A nanobody against a bacterial RelE/ParE family toxin

We start with a nanobody of 123 residues, modelled against a RelE/ParE family toxin from a bacterial type II toxin-antitoxin system. It sits with both its framework and its three binding loops, the CDRs, against the target.

The target sequence: MYELEWLPEAVEDLSRLDRPVAQRIFDKMRWLAENFEQVTPEPLRGEWRGVYKLRVGPYRVLYTVDRENRRITVHLVGHRRDVYRR

The starting nanobody: EVQLLESGGGEVQPGGSLRLSCAASGFTFSNRAMSWYRQAPGKQREWVSTISYSGLTLYAESVKGRFTISRDNAKNTLYLQMSSLRAEDTAVYYCATRERRNRLSIGAVPYYWGQGTLVTVKP

Here is the predicted structure of the unmutated complex.
């Protein structure tokens, strides 16, 4: 089981979403952290190399993984059309 | 310069309660998300909770339902109300915030820490 950390910017991103949407995103990330050893993470490329994405409807959660310390860190949350332009 | 000072730690019996405070200065408190972290002896510092400037709260699963983060922007103070404390909650608790940086700072943890306040839950 991986520990889940939310960086301040990601929490601010959630705060701008409708509450049910933000809750769905949080719950999906919690599920990901609980099941990470059985998941094939989806990596990003280019300037985002080393970052993974989780898809939640039209939204994306951008995160990094520290496998040595078993920690997942959420950096950004946003709509797929906007999140990569940050 | 950014200063964070935690207080309110101490010894408590299992099932007990404590309220931690963090006095903040040197930045505009009301427009910055604030976090609590903790570090048990021999372990890595772990995230506990974050409150956005607009009041959205998130919690680590291990403390959800037992801990409540809050803020008083008029007093520049962050709080953590801890209840139903367990031995595994024993740690030094740190108040934290992050200086706003360009977007290329992905992966950075909060840059500013207080000195910490020790919480000990007796076995």
């Amino acid at each position: 089981m991986y520990e889940l950390e939310w960086l301040p910017e990601a929490v601010e991103d959630l705060s701008r979403l409708d509450r049910p949407v933000a809750q769905r995103i949080f719950d999906k990330m919690r599920w990901l952290a609980e099941n990470f050893e059985q998941v094939t993470p989806e990596p990003l490329r280019g300037e985002w190399r080393g970052v993974y994405k989780l898809r939640v409807g039209p939204y994306r959660v951008l995160y990094t993984v520290d496998r040595e310390n078993r920690r997942i860190t959420v950096h950004l949350v946003g709509h797929r059309r906007d999140v990569y332009r940050r | 310069e950014v200063q964070l000072l935690e207080s309110g730690g101490g010894e408590v019996q299992p099932g007990g309660s404590l309220r931690l405070s963090c006095a903040a200065s040197g930045f505009t408190f009301s427009n910055r998300a604030m976090s609590w972290y903790r570090q048990a002896p021999g372990k890595q510092r772990e995230w506990v909770s974050t409150i956005s400037y607009s009041g959205l709260t998130l919690y680590a699963e291990s403390v959800k339902g037992r801990f409540t983060i809050s803020r008083d922007n008029a007093k520049n103070t962050l709080y953590l109300q801890m209840s139903s404390l367990r031995a595994e909650d024993t740690a030094v608790y740190y108040c934290a915030t992050r200086e706003r940086r360009n977007r290329l700072s992905i992966g950075a943890v909060p840059y500013y820490w207080g000195q910490g306040t020790l919480v000990t839950v007796k076995p």

Numbering runs sequentially along each chain and follows no antibody scheme. CDR1 and CDR2 meet the target helix that carries Pro8, Val11, Glu12 and Ser15. The framework lies along the target strand containing Glu5 and Trp6, while CDR3 reaches to the target's Trp48, His75 and Arg86.

Each mutant is made from the best design so far, which we call the template, and is compared with it. All structures and outcomes here are computed predictions, untested by experiment.

1. We begin by changing leucine 58 to isoleucine, in CDR2, where the leucine rests against the target's Trp6, Val11 and Phe26. Predicted affinity is essentially unchanged, and the starting design remains the template. Isoleucine touches the same residues, so this hydrophobic patch seems to accept either branching pattern in a side chain of this size.

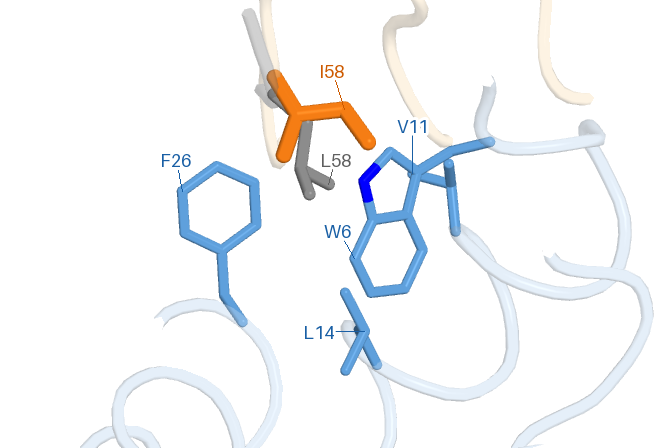
Leucine 58 (gray) to isoleucine (orange), with the target's Trp6, Val11, Leu14 and Phe26 in blue. Dashes in these pictures mark polar contacts in a single prediction; the text follows the consensus of the predictions, so the two can differ.

2. Nearby in CDR2, we change leucine 56 to phenylalanine. The leucine lies on Leu14 and Ser15 of the target helix. This mutant comes out far ahead in the prediction and becomes the template. The ring keeps both contacts and also reaches the target's Val11, although some contacts elsewhere drop away. A broad, flat side chain probably covers this face of the helix better than leucine can.

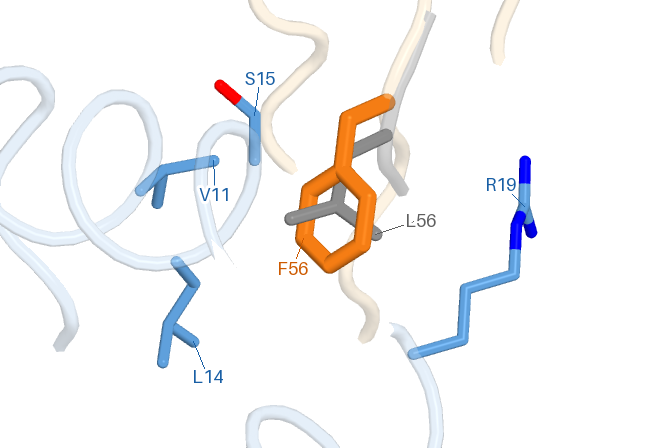
Leucine 56 to phenylalanine, beside the target's Val11, Leu14, Ser15 and Arg19.

3. In CDR3, we take tyrosine 111 to threonine. The tyrosine leans on the target's Leu7 and Pro8. Predicted affinity is far lower, so tyrosine stays. The mutant cannot be placed reliably on the target, which leaves no new contacts to read. Threonine is presumably too short to replace the ring at the start of the helix.

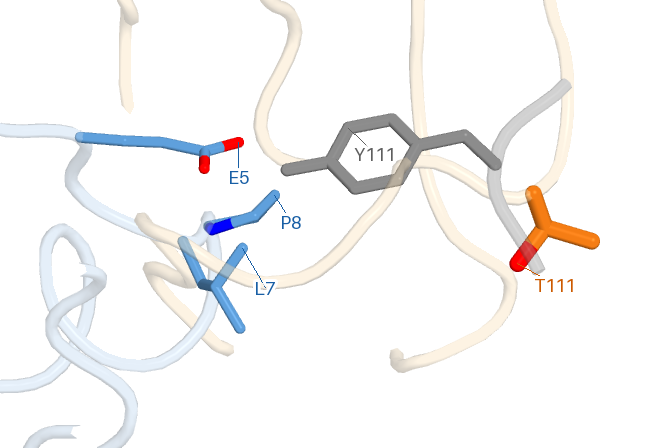
Tyrosine 111 to threonine, overlaid on the template's pose, with the target's Glu5, Leu7 and Pro8.

4. Next is tyrosine 53 to serine, in CDR2. The tyrosine lies against the target's Glu12, and its backbone makes a hydrogen bond to that residue. Predicted affinity is higher, and we carry the serine forward. The backbone bond survives, and the new side chain adds its own hydrogen bond to Glu12. A short hydroxyl donor likely suits the charged carboxylate better than a bulky ring does.

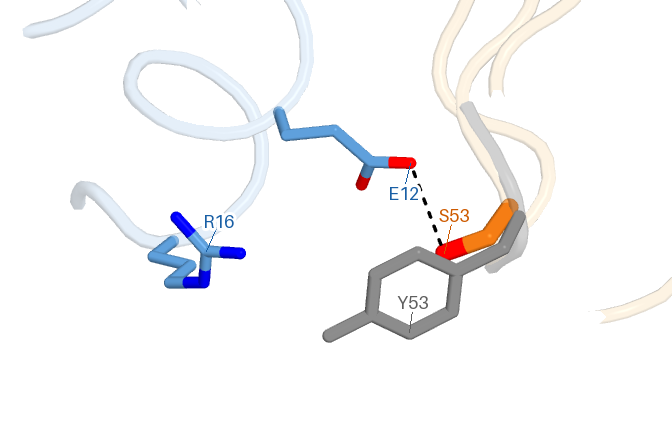
Tyrosine 53 to serine, with the target's Glu12 and Arg16.

5. Moving to CDR1, we change alanine 33 to arginine. The alanine is tucked against the target's Pro8 and Glu12. The mutant falls far behind in the prediction and is set aside. No dependable arrangement of the complex emerges. Although arginine could in principle pair with the glutamate, there is probably no room for it where a methyl group sat.

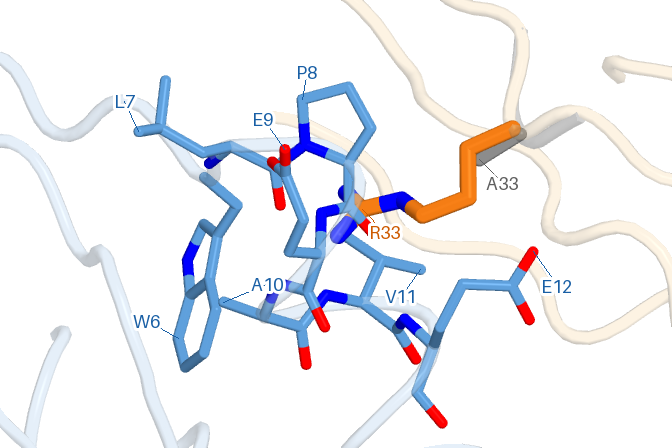
Alanine 33 to arginine, overlaid on the template's pose, with the target stretch from Trp6 to Glu12.

6. Now consider threonine 50 to leucine, at a CDR2 position that touches the target's Val11. Predicted affinity is much lower, and the template keeps threonine. Leucine contacts the target's Pro8 as well as Val11, but the binder's Arg98 loses its salt bridge to the target's Glu9. The larger side chain may nudge the helix out of place, so an added contact need not mean a better fit.

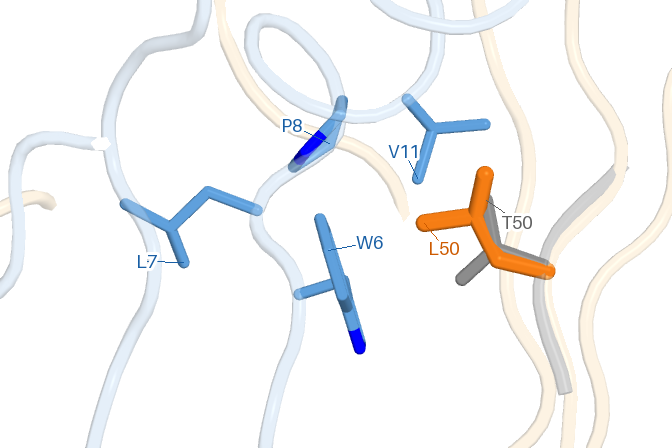
Threonine 50 to leucine, near the target's Trp6, Leu7, Pro8 and Val11.

7. We change phenylalanine 56 to tyrosine, adding a hydroxyl to the ring that covers the target's Val11, Leu14 and Ser15. The two come out about level in the prediction, and phenylalanine stays. Tyrosine holds on to Leu14 and Ser15 but not Val11. This suggests that the advantage over leucine lies in having an aromatic ring here, more than in that particular contact.

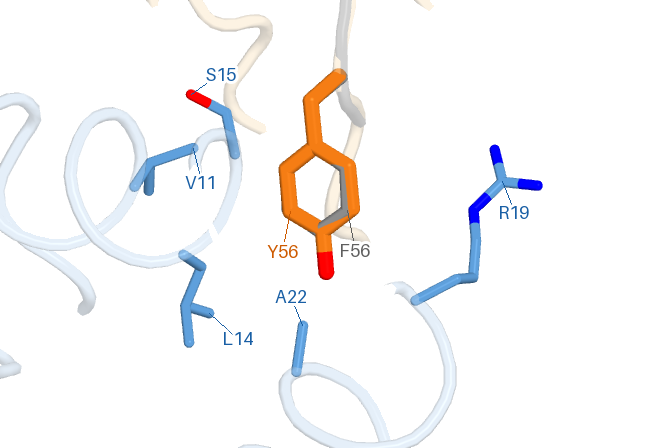
Phenylalanine 56 to tyrosine, with the target's Val11, Leu14, Ser15, Arg19 and Ala22.

8. Still in CDR2, we take serine 52 to tyrosine. The serine sits against the target's Glu12. This substitution leaves predicted affinity far lower and is dropped. The prediction gives no trustworthy placement for the mutant, so we can only infer that a large ring crowds the spot where the loop approaches the helix.

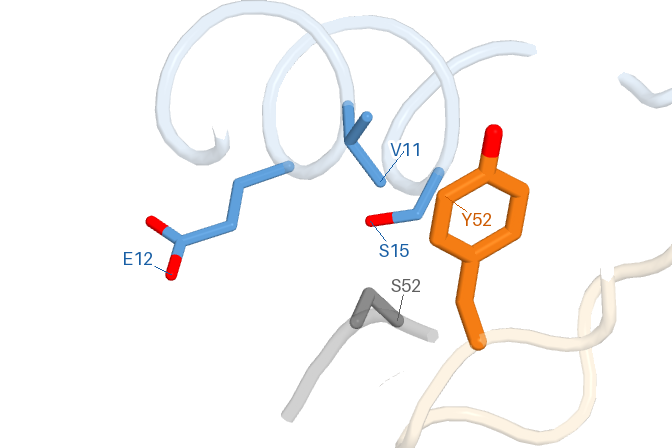
Serine 52 to tyrosine, with the target's Val11, Glu12 and Ser15.

9. In CDR3, we change arginine 103 to tryptophan. The arginine contacts the target's Trp48 and Arg86. The mutant comes out behind in the prediction, leaving the template as it is. Tryptophan touches Arg86 but not Trp48, and a hydrogen bond from the binder's Gln44 to the target's Glu3 disappears. The rigid ring may fit this surface less easily than a flexible chain.

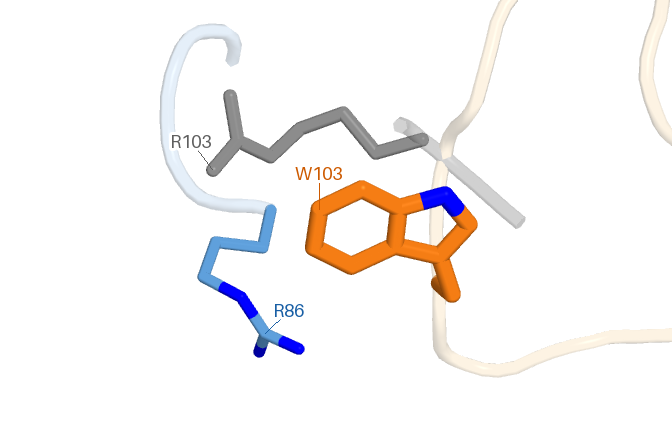
Arginine 103 to tryptophan beside the target's Arg86, with the template overlaid on the mutant's pose.

10. At the same position, arginine 103 to glycine removes the side chain that meets the target's Trp48 and Arg86. Predicted affinity hardly moves, and arginine is retained. Glycine only grazes the target's Leu76 and Arg86, while the binder's Leu104 takes over from its Ile106 against Trp48. The arginine thus appears dispensable, and tryptophan's penalty more likely comes from its own bulk or shape.

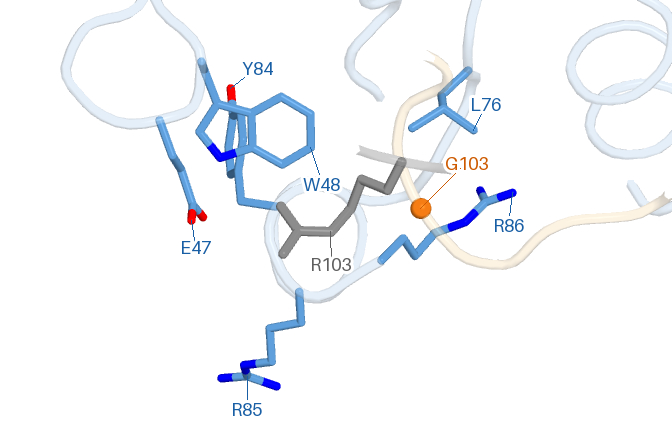
Arginine 103 to glycine, with target residues including Trp48, Leu76, Arg85 and Arg86.

11. Back in CDR1, we take serine 35 to glycine. The serine makes only glancing contact with the target's Pro8. Predicted affinity is lower, so serine stays. Glycine has no lasting contact with the target, and the scattered gains and losses elsewhere do not explain the result. Perhaps glycine loosens the backbone that supports this face of the nanobody.

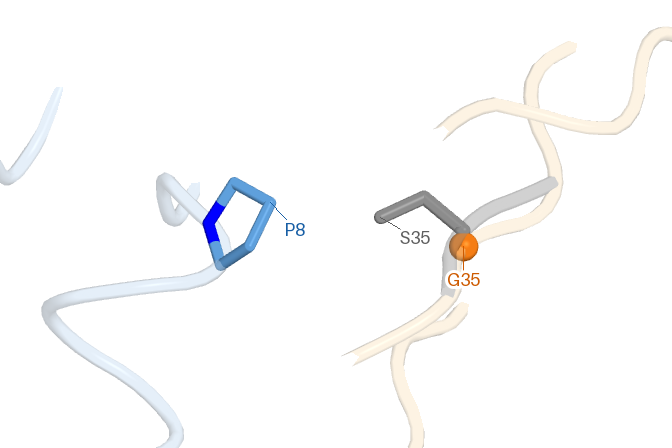
Serine 35 to glycine, with the target's Pro8.

12. We return to CDR2 for leucine 58 to tyrosine. In the current template, the leucine nestles among the target's Trp6, Val11, Leu14 and Phe26. The prediction puts this mutant behind, and we keep leucine. Tyrosine loses the contact with Trp6, and the binder's neighbouring Phe56 loses those with Val11 and Leu14. Since isoleucine is tolerated here, the patch seems to prefer a medium aliphatic group to a long ring with a polar tip.

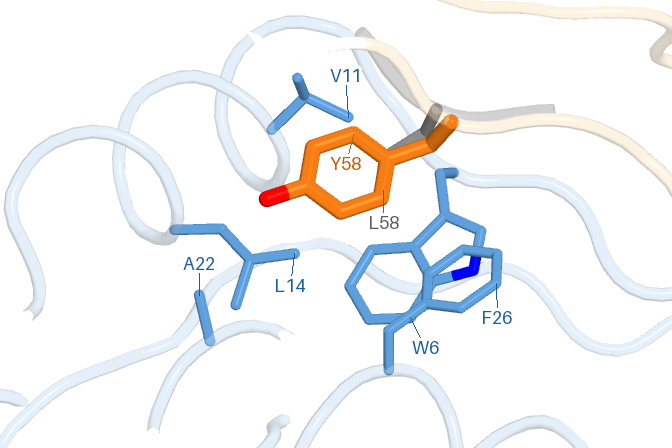
Leucine 58 to tyrosine, among the target's Trp6, Val11, Leu14, Ala22 and Phe26.

13. The next substitution is isoleucine 106 to serine, in CDR3, where the isoleucine touches the target's Trp48, Val51 and His75. Predicted affinity is about the same, and the template stands. Serine makes no persistent contact with the target, so the packing of this isoleucine apparently contributes little, or is offset by adjustments elsewhere.

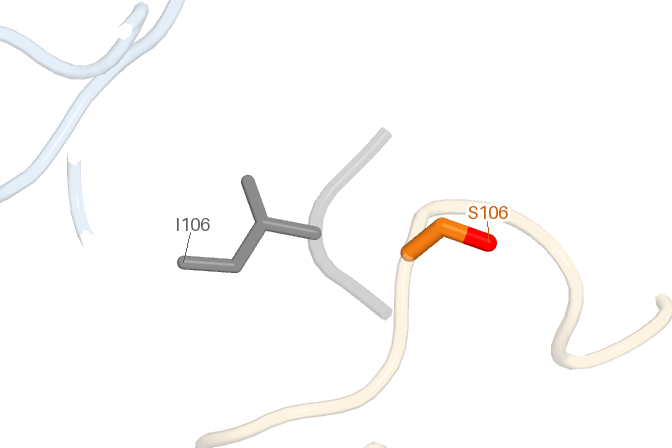
Isoleucine 106 to serine, with the template overlaid on the mutant's pose.

14. We now change tyrosine 111 to phenylalanine, removing the hydroxyl from the ring that meets the target's Leu7 and Pro8. The mutant comes out ahead in the prediction and is our new template. The ring keeps both contacts, while the binder's Gln44 loses hydrogen bonds, so the contacts offer no clear explanation. Taken with the threonine mutant, this suggests that the site favors a ring, and that a hydroxyl on it may be costly to shield from water.

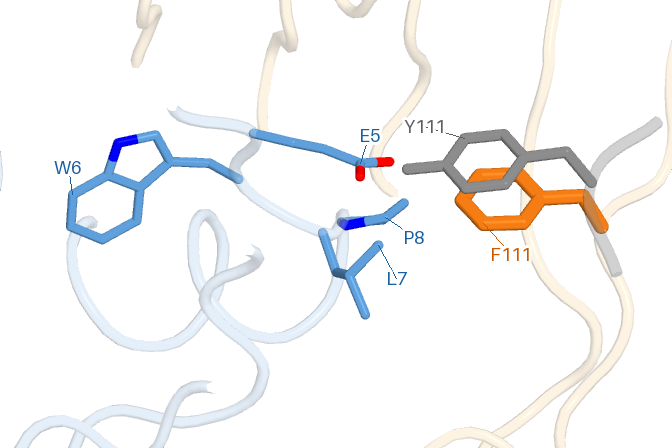
Tyrosine 111 to phenylalanine, with the target's Glu5, Trp6, Leu7 and Pro8.

15. In CDR1, we take alanine 33 to valine. The alanine touches the target's Pro8 and Glu12, and its backbone now makes a hydrogen bond to Glu12. Predicted affinity is far lower, and alanine remains. Valine still touches both residues, but the backbone bond is gone. The binder's Ser53 also loses its backbone bond to Glu12, and its Ser52 loses contact with that residue. Even two extra methyl groups seem enough to disturb the arrangement around the glutamate.

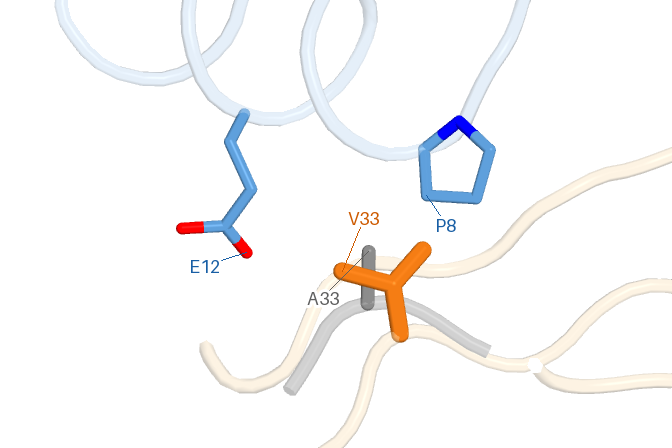
Alanine 33 to valine, with the target's Pro8 and Glu12.

16. We also change alanine 33 to histidine, putting a ring that can form hydrogen bonds where the methyl meets the target's Pro8 and Glu12. It comes out far behind in the prediction and is not kept. The complex has no reliable modelled geometry. Arginine, valine and histidine differ widely in chemistry but are all larger than alanine, which points to size as the shared problem.

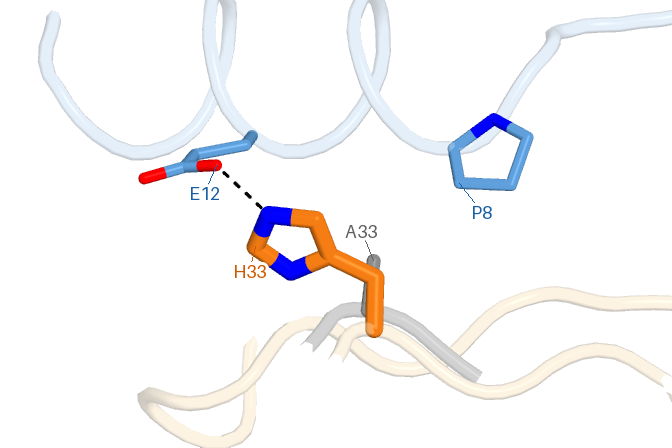
Alanine 33 to histidine, with the target's Pro8 and Glu12.

17. In CDR2, we take serine 54 to aspartate. The serine just brushes the target's Ser15. There is no clear change in predicted affinity, so serine stays. The aspartate brings a negative charge near the target's Glu12, which should be unfavorable, but this position may be exposed enough for water to soften the repulsion.

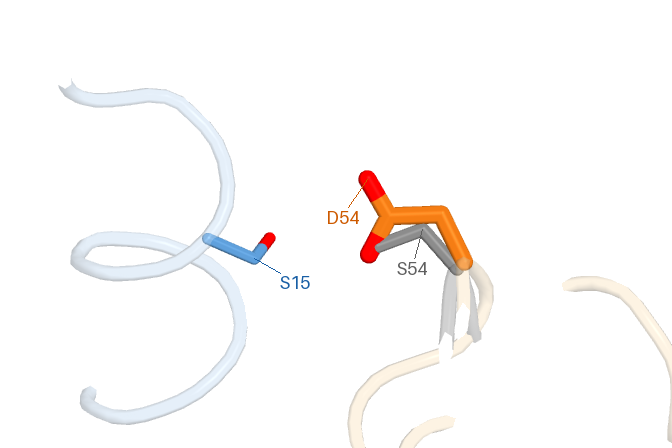
Serine 54 to aspartate, with the target's Ser15.

18. In CDR3, we change arginine 98 to histidine. The arginine lies along the target's Pro8 and Glu9 and forms a salt bridge with Glu9. The mutant has lower predicted affinity, and we retain arginine. Histidine touches the same residues, but has a hydrogen bond to the backbone of Glu9 in place of the salt bridge. Being shorter and mostly uncharged, it probably complements this acidic spot less well.

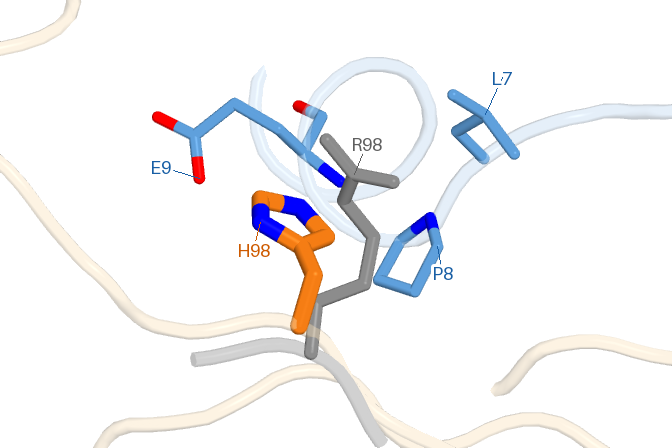
Arginine 98 to histidine, with the target's Leu7, Pro8 and Glu9.

19. Further along CDR3, we take serine 105 to proline. The serine has no sustained contact with the target. Predicted affinity is higher, and this mutant becomes the template. Proline has no sustained contact either, but the binder's Arg101 now touches the target's Trp48 and uses its backbone to form a hydrogen bond with Glu9. Meanwhile, the binder's Arg98 loses its salt bridge to Glu9, and its Arg100 approaches the target's like-charged Arg16. Proline restricts the backbone, and may favor a loop shape that fits better overall.

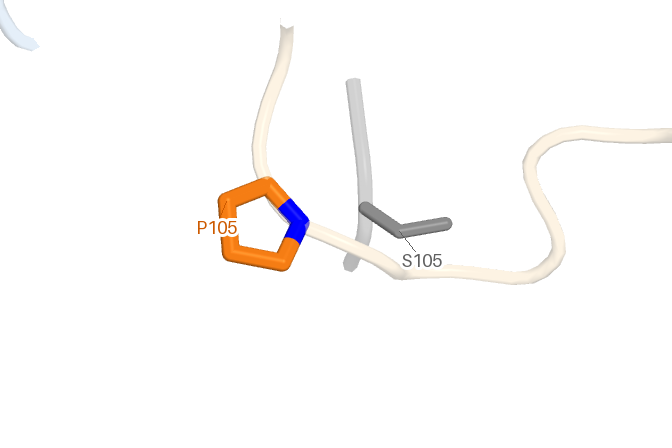
Serine 105 to proline, in the nanobody's CDR3.

That template is the best design of the series. It carries leucine 56 to phenylalanine, tyrosine 53 to serine, tyrosine 111 to phenylalanine and serine 105 to proline. Its predicted affinity is far higher than that of the starting design, and its interface is modelled with confidence.

The final sequence: EVQLLESGGGEVQPGGSLRLSCAASGFTFSNRAMSWYRQAPGKQREWVSTISSSGFTLYAESVKGRFTISRDNAKNTLYLQMSSLRAEDTAVYYCATRERRNRLPIGAVPFYWGQGTLVTVKP

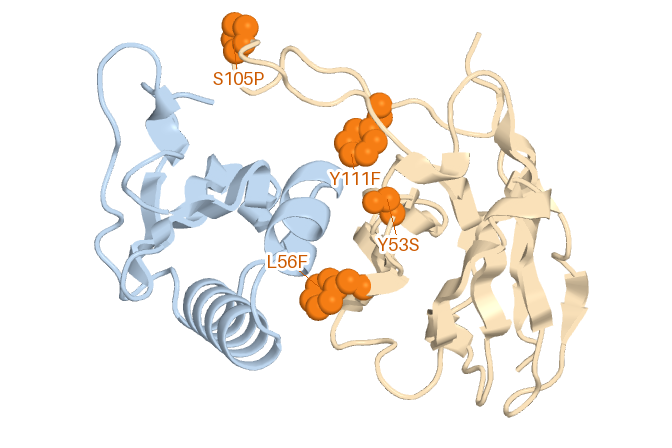
The whole final complex, with the target in pale blue, the nanobody in pale orange and the side chains that differ from the start as orange spheres.

So what does this target want from a binder? The predictions favor a close fit around its helix from Pro8 to Ser15. Near the target's Glu12, they favor small binder residues: alanine at 33, serine at 52 and a hydrogen-bonding serine at 53. Toward the ends of that stretch they favor aromatic rings, with phenylalanine or tyrosine at binder position 56 and phenylalanine at 111. Leucine or isoleucine at 58 suits the target's Trp6 and Phe26.

In CDR3, the predictions favor proline at 105, apparently for loop shape, and arginine over histidine at 98, although its salt bridge is absent from the best design. In the framework, the binder's Tyr37 and Trp47 meet the target strand and its Glu61 pairs with the target's Arg30, but no mutant tests their importance. Binder positions 54 and 106 tolerate the substitutions tried, and 103 tolerates glycine.

Above all, the predictions argue against added bulk at binder positions 33, 50 and 52, and against losing the ring at 111. Less severely, they disfavor tyrosine at 58, tryptophan at 103 and glycine at 35.